Biochemist: A phenylalanine sits among the charged and polar side chains of one helix in our target, the transcription elongation factor GreA from the Parcubacteria group. We have a 66-residue minibinder designed to cover it and the surface nearby.

The target sequence is MEYLTKQGLEKLKQELEERKKKRQDIAKRLEEVKALGDLSENVEYAQTKDEQSFNEGRVAELENIVSRARVYEGGGGQIEQVGIGSTVAVALKVGGKINKKLKREFSIVGSQEAEPMKGRISLESPIGKALMGHKLNDEVNVDTPKGRQKYVIIKIS

The starting binder is SDEEDRKMQAQWAADDMRMYVTWLMEHKLRRARRLGLGKVYERHIVAEAEAAFKRIDEWYEEELNR

Structural biologist: That is the target's Phe54, which meets the binder's second helix, while the first helix reaches across strands and loops. All structures and binding outcomes here are computed, not measured. Each candidate is compared with the parent, the best design so far.

Biochemist: What does Tyr41 to Arg do in the binder's second helix?

Structural biologist: It is predicted to destabilize the complex. Tyrosine lies against the target's Phe54, Gly57 and Arg58 and hydrogen-bonds to Glu61. Arginine makes a salt bridge with Glu61, but gives up the packing and brings positive charge near Arg58, both plausible costs. Contacts with the target's Asp50 also disappear.

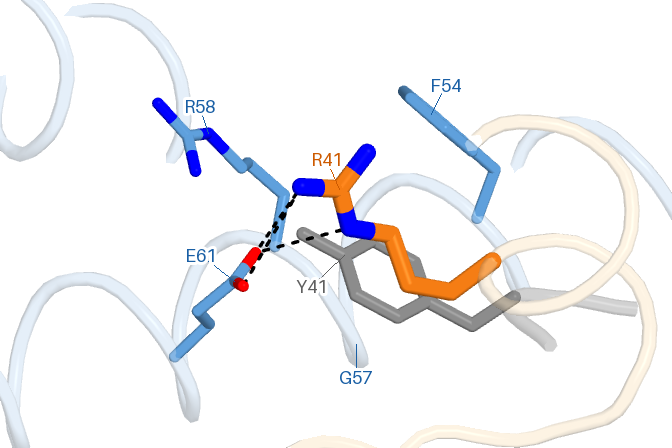
Tyr41 to Arg near Phe54, Gly57, Arg58 and Glu61, with the old side chain gray, the new one orange and the target's residues blue. Throughout, dashed lines are the polar contacts of just the one model drawn; some don't hold up in repeat predictions, and the text doesn't count them.

Biochemist: And Gln9 to Met with Met19 to Ala, in the first helix?

Structural biologist: Predicted binding hardly changes. Met9 trades a hydrogen bond to the backbone of the target's Lys103 for packing. The small Ala19 keeps the target's Pro145 but no longer reaches Ile127 or Thr144.

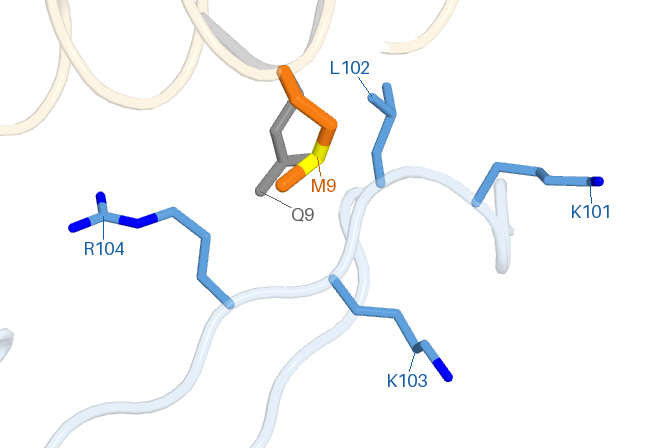
Gln9 to Met, with target residues Lys101 through Arg104.

Biochemist: Val21 to Ala, in the same helix?

Structural biologist: The prediction stays level. Neither side chain touches the target consistently, so there is little to lose.

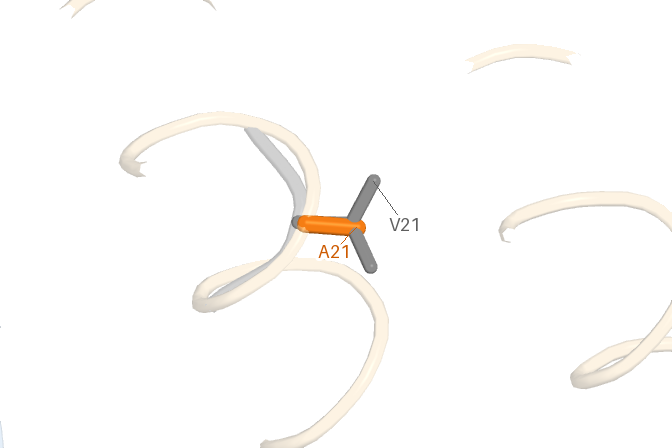
Val21 to Ala, with no target residue near enough to show.

Biochemist: What about its neighbour, Tyr20 to Gly?

Structural biologist: This candidate is predicted to bind more tightly and becomes the parent. Tyrosine contacts the target's Ala114, Pro116, Ile121, Ser122 and Ser125, whereas glycine only grazes Pro116. However, the binder's Val21 now meets Pro116, Leu24 meets Ala114 and Asp2 pairs with Lys101, although Trp59 leaves Met117. Glycine usually weakens a helix, but removing the ring may let this one settle closer.

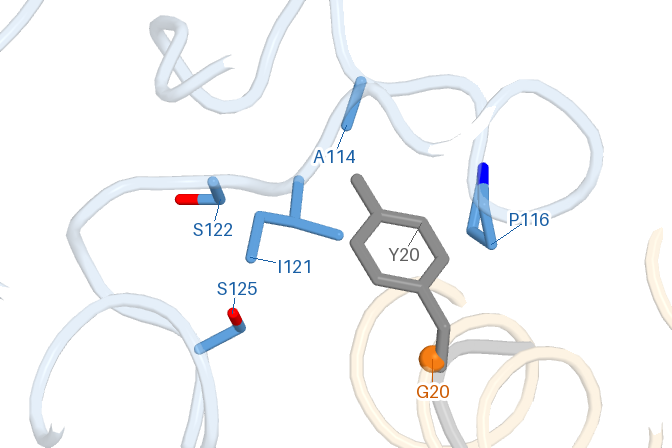
Tyr20 to Gly, with the target's Ala114, Pro116, Ile121, Ser122 and Ser125.

Biochemist: How about His27 to Arg in the first helix, plus Leu37 to Met in the connecting loop?

Structural biologist: Together they leave predicted stability about the same. Arg27 keeps histidine's contact with the target's Ser111, adding a hydrogen bond there and salt bridges to Glu2 and Glu124. Met37 covers the target's Gly57, Ala60 and Glu61 as leucine does. The added polar contacts may barely repay the water they displace.

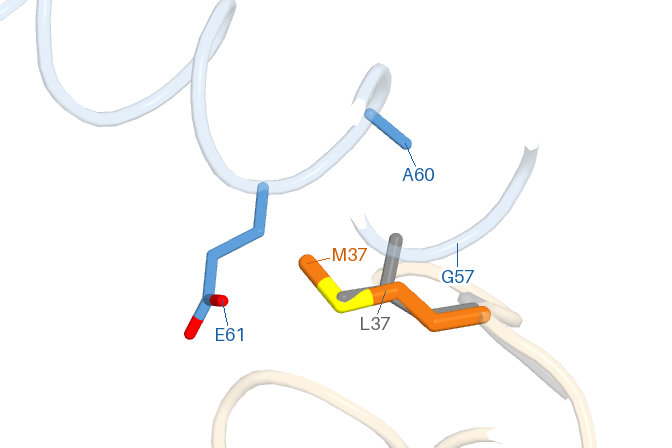
Leu37 to Met, with the target's Gly57, Ala60 and Glu61.

Biochemist: Asp2 to Asn, at the start of the binder?

Structural biologist: It is expected to bind about as well. The neutral amide loses the salt bridge to the target's Lys101, suggesting that this pairing adds little.

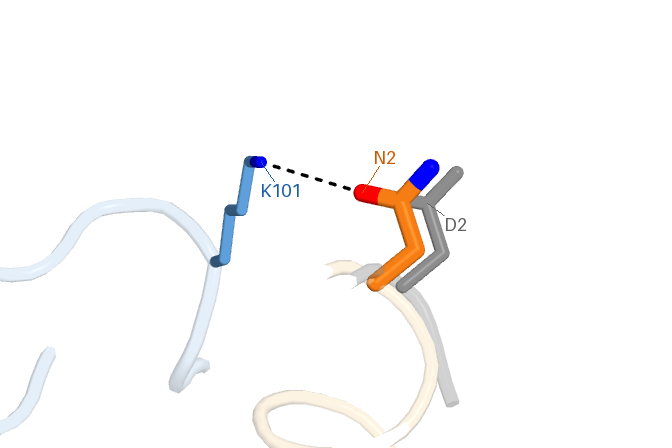
Asp2 to Asn beside the target's Lys101.

Biochemist: What does Val21 to Ala do in the Gly20 parent?

Structural biologist: The predicted effect is negligible. Alanine only brushes the target's Pro116, where valine now rests, while the binder's Trp59 regains the target's Met117. Valine's contact seems dispensable.

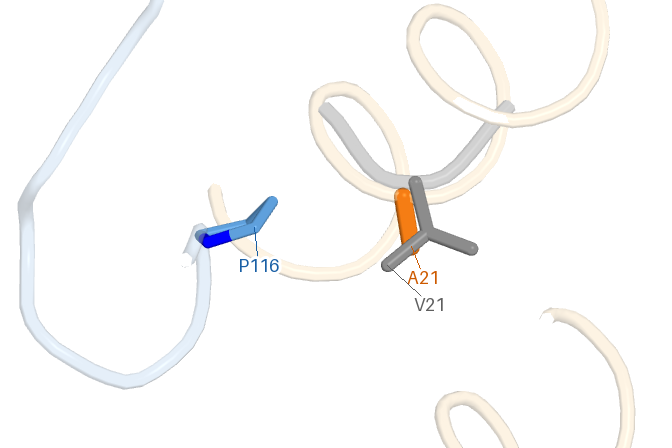
Val21 to Ala beside the target's Pro116.

Biochemist: And Asp5 to Phe, early in the first helix?

Structural biologist: No real change in affinity is predicted. A ring lying against the target's Asn99, Lys101 and Leu102 replaces the salt bridge to Lys101, perhaps an even trade.

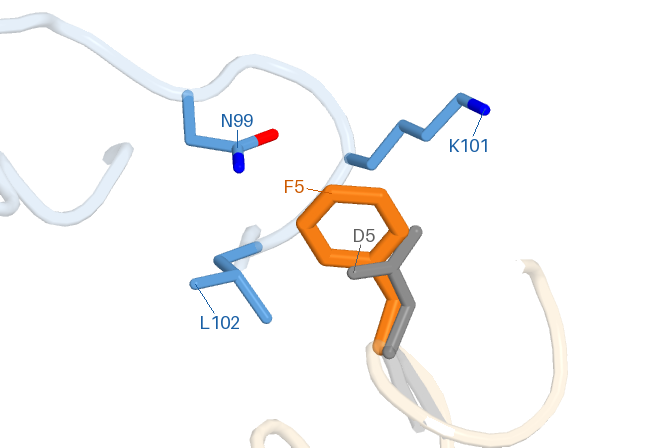
Asp5 to Phe, with the target's Asn99, Lys101 and Leu102.

Biochemist: Asp5 to Ile, then?

Structural biologist: It too matches the parent in predicted binding. Isoleucine touches only the target's Lys101, so neither the charge nor the ring's wider reach appears necessary.

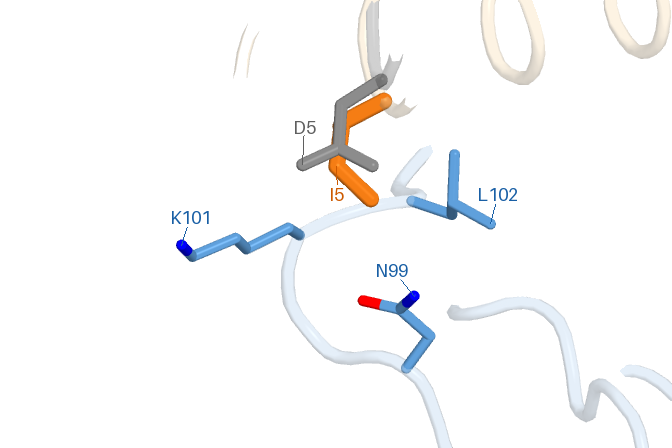
Asp5 to Ile, with the target's Asn99, Lys101 and Leu102.

Biochemist: In the second helix, what comes of Arg55 to Lys?

Structural biologist: The modelled complex is about equally stable. Both residues offer a stretch of hydrocarbon to the target's Met117.

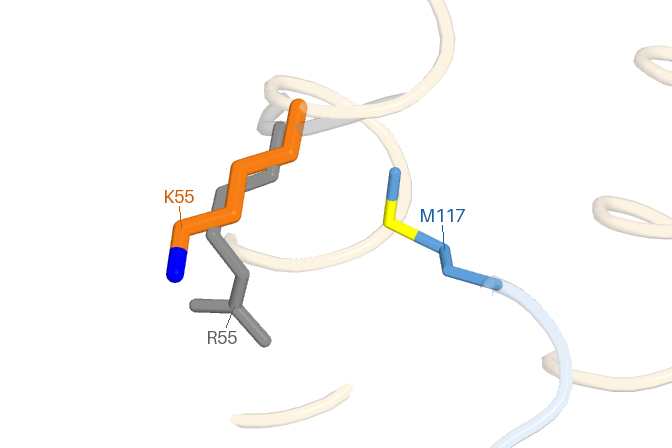
Arg55 to Lys beside the target's Met117.

Biochemist: And Val40 to Met with Arg55 to Glu, both in that helix?

Structural biologist: Predicted binding holds steady. Met40 takes over valine's contacts with the target's Asp50, Ser53 and Phe54. Glu55 still leans on the target's Met117 despite its reversed charge, as fits a nonpolar contact.

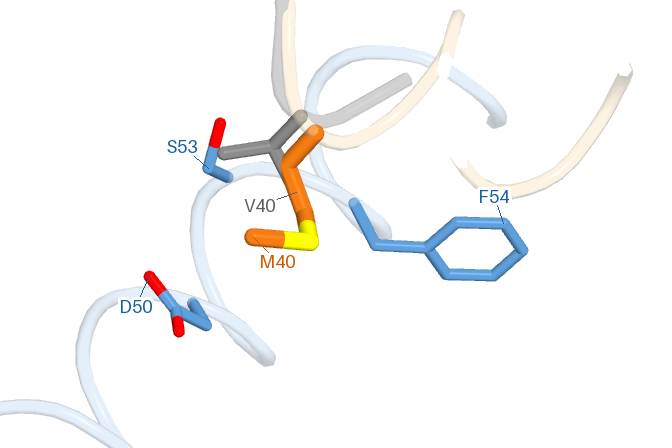
Val40 to Met, with the target's Asp50, Ser53 and Phe54.

Biochemist: Back in the first helix, Asp16 to Ser with Trp23 to Phe?

Structural biologist: The pair is predicted to stabilize the complex, and this becomes the parent. Aspartate forms a salt bridge with the target's Arg104, touches Ile127 and hydrogen-bonds to Tyr151; serine just hydrogen-bonds to Arg104. Phe23 keeps tryptophan's contacts with the target's Ser122 and Glu124 through Pro126. The binder's Met19 gains Pro126 and Pro145, and Leu24 gains Ser111, while His27 and Leu37 shed some packing. Smaller side chains may permit a snugger fit, but neither substitution can be credited alone.

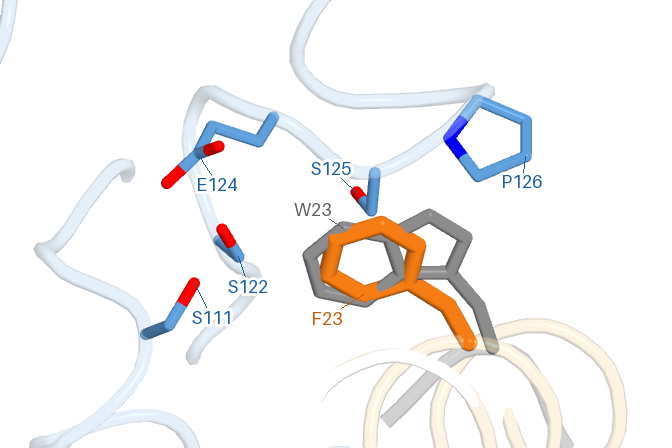
Trp23 to Phe, with the target's Ser111, Ser122, Glu124, Ser125 and Pro126.

Biochemist: Further along, His27 to Phe with Arg34 to Lys?

Structural biologist: The candidate is predicted to bind much like its parent. Phe27 rests on the target's Ser111, which histidine now merely skims, and Lys34 loses arginine's faint contact with the target's Asn64. Both positions look peripheral.

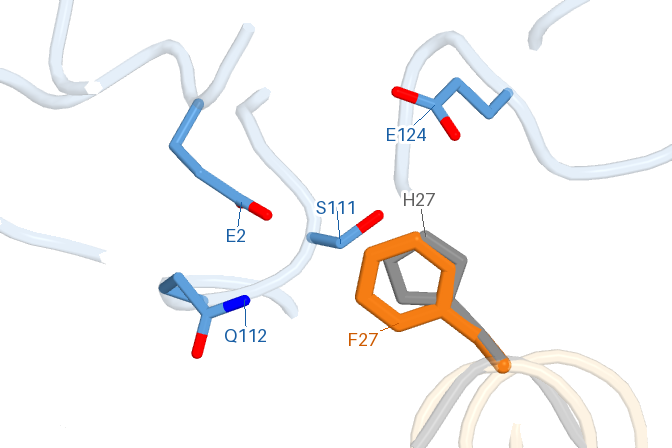
His27 to Phe, with the target's Glu2, Ser111, Gln112 and Glu124.

Biochemist: What about Met19 to Leu with Leu24 to Phe?

Structural biologist: This one is predicted to bind more weakly. Leu19 retains the target's Pro126 and Ile127 but loses Thr144 and Pro145. Phe24 leaves the target's Ala114 and Pro116 and scarcely reaches Ser111. The binder's Arg18 and Lys28 also approach like charges, Lys146 and Arg58, though Lys28 pairs with Glu61. Since an earlier parent tolerates Ala19, I suspect the bulky ring at 24, but the effects aren't separated.

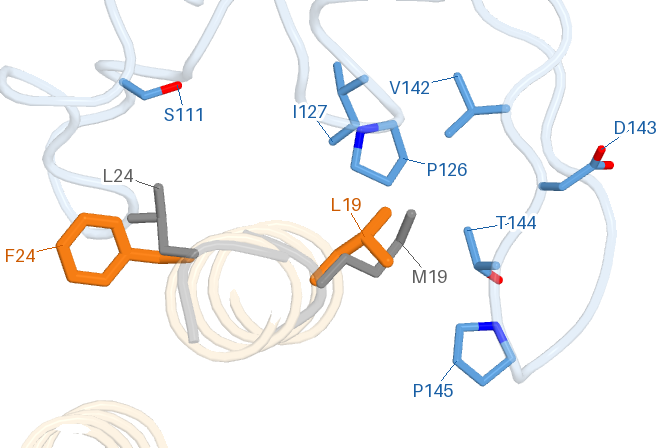
Met19 to Leu and Leu24 to Phe, with the target's Ser111, Pro126, Ile127 and Val142 through Pro145.

Biochemist: Arg31 to His in the first helix, with Ile56 to Trp in the second?

Structural biologist: A less stable complex is predicted. Arginine forms salt bridges with the target's Glu2 and Glu61; the shorter, mostly neutral histidine instead hydrogen-bonds to Glu61 and Asn64. Trp56 touches the target's Met117 as isoleucine does, while the binder's Met19 loses Ile127 and Leu24 loses Ser111. Lost charge, added bulk or both could be responsible.

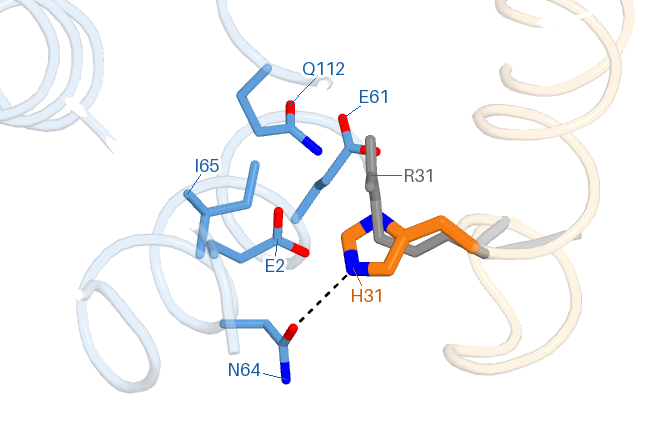
Arg31 to His, with the target's Glu2, Glu61, Asn64, Ile65 and Gln112.

Biochemist: How does Asp5 to Thr fare with Met19 to Val?

Structural biologist: It ties with the parent in predicted binding. Thr5 stays against the target's Lys101 but drops aspartate's current hydrogen bond to Asn99. Val19 loses the target's Pro145 yet keeps Pro126, Ile127 and Thr144, apparently enough nonpolar cover.

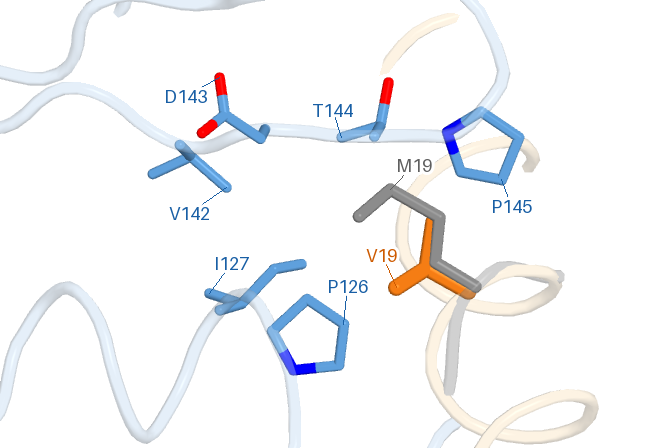
Met19 to Val, with the target's Pro126, Ile127 and Val142 through Pro145.

Biochemist: And Asp15 to Asn, in the first helix?

Structural biologist: Computed affinity is essentially unchanged. The salt bridge to the target's Lys146 disappears, but a pairing with a flexible loop lysine may be worth little.

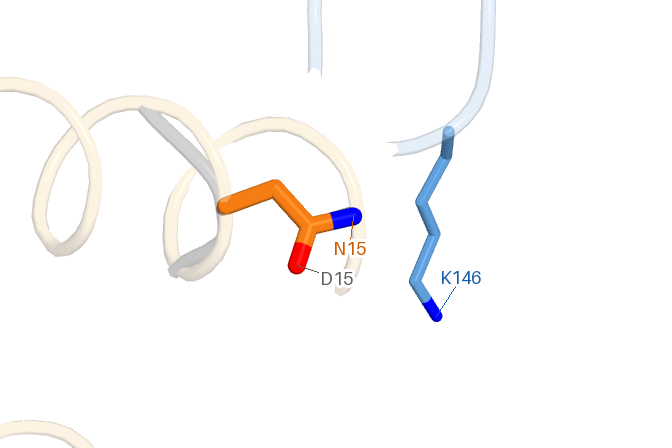
Asp15 to Asn beside the target's Lys146.

Biochemist: Which design comes out best overall?

Structural biologist: The one carrying Asp16 to Ser, Tyr20 to Gly and Trp23 to Phe. It is predicted to bind far more tightly than the start, with a confidently modelled interface.

Its sequence is SDEEDRKMQAQWAADSMRMGVTFLMEHKLRRARRLGLGKVYERHIVAEAEAAFKRIDEWYEEELNR

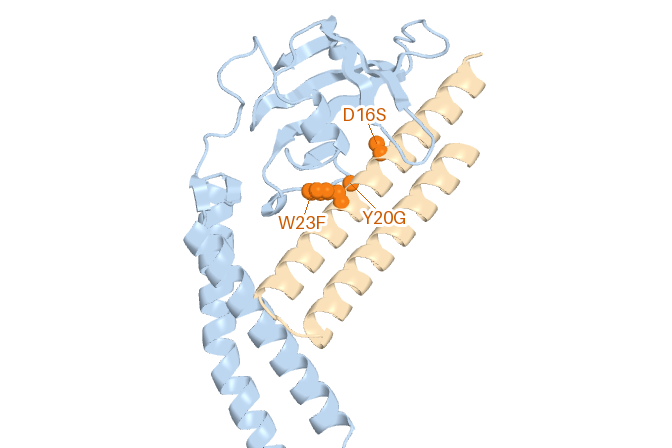
The final complex, target pale blue and binder pale orange, with side chains that differ from the start as orange spheres.

Biochemist: So what does this target want from a binder?

Structural biologist: The predictions favor a first helix with compact residues facing the target's loops: glycine at 20, and serine at 16 together with phenylalanine at 23. Nonpolar Met19 and Leu24 cover the target's Pro126, Ile127, Ala114 and Pro116. The binder's Trp12 nestles among the target's strands and hydrogen-bonds to Tyr151, though it is never varied. On the target's helical face, the predictions favor the binder's Tyr41 against Phe54 and Arg31 pairing with Glu2 and Glu61.

They disfavor arginine at 41, the pairing of Leu19 with Phe24, and that of His31 with Trp56. Binder positions 2, 5, 15, 27 and 55 tolerate changes of charge, so close fit appears to matter more than extra salt bridges at the edges.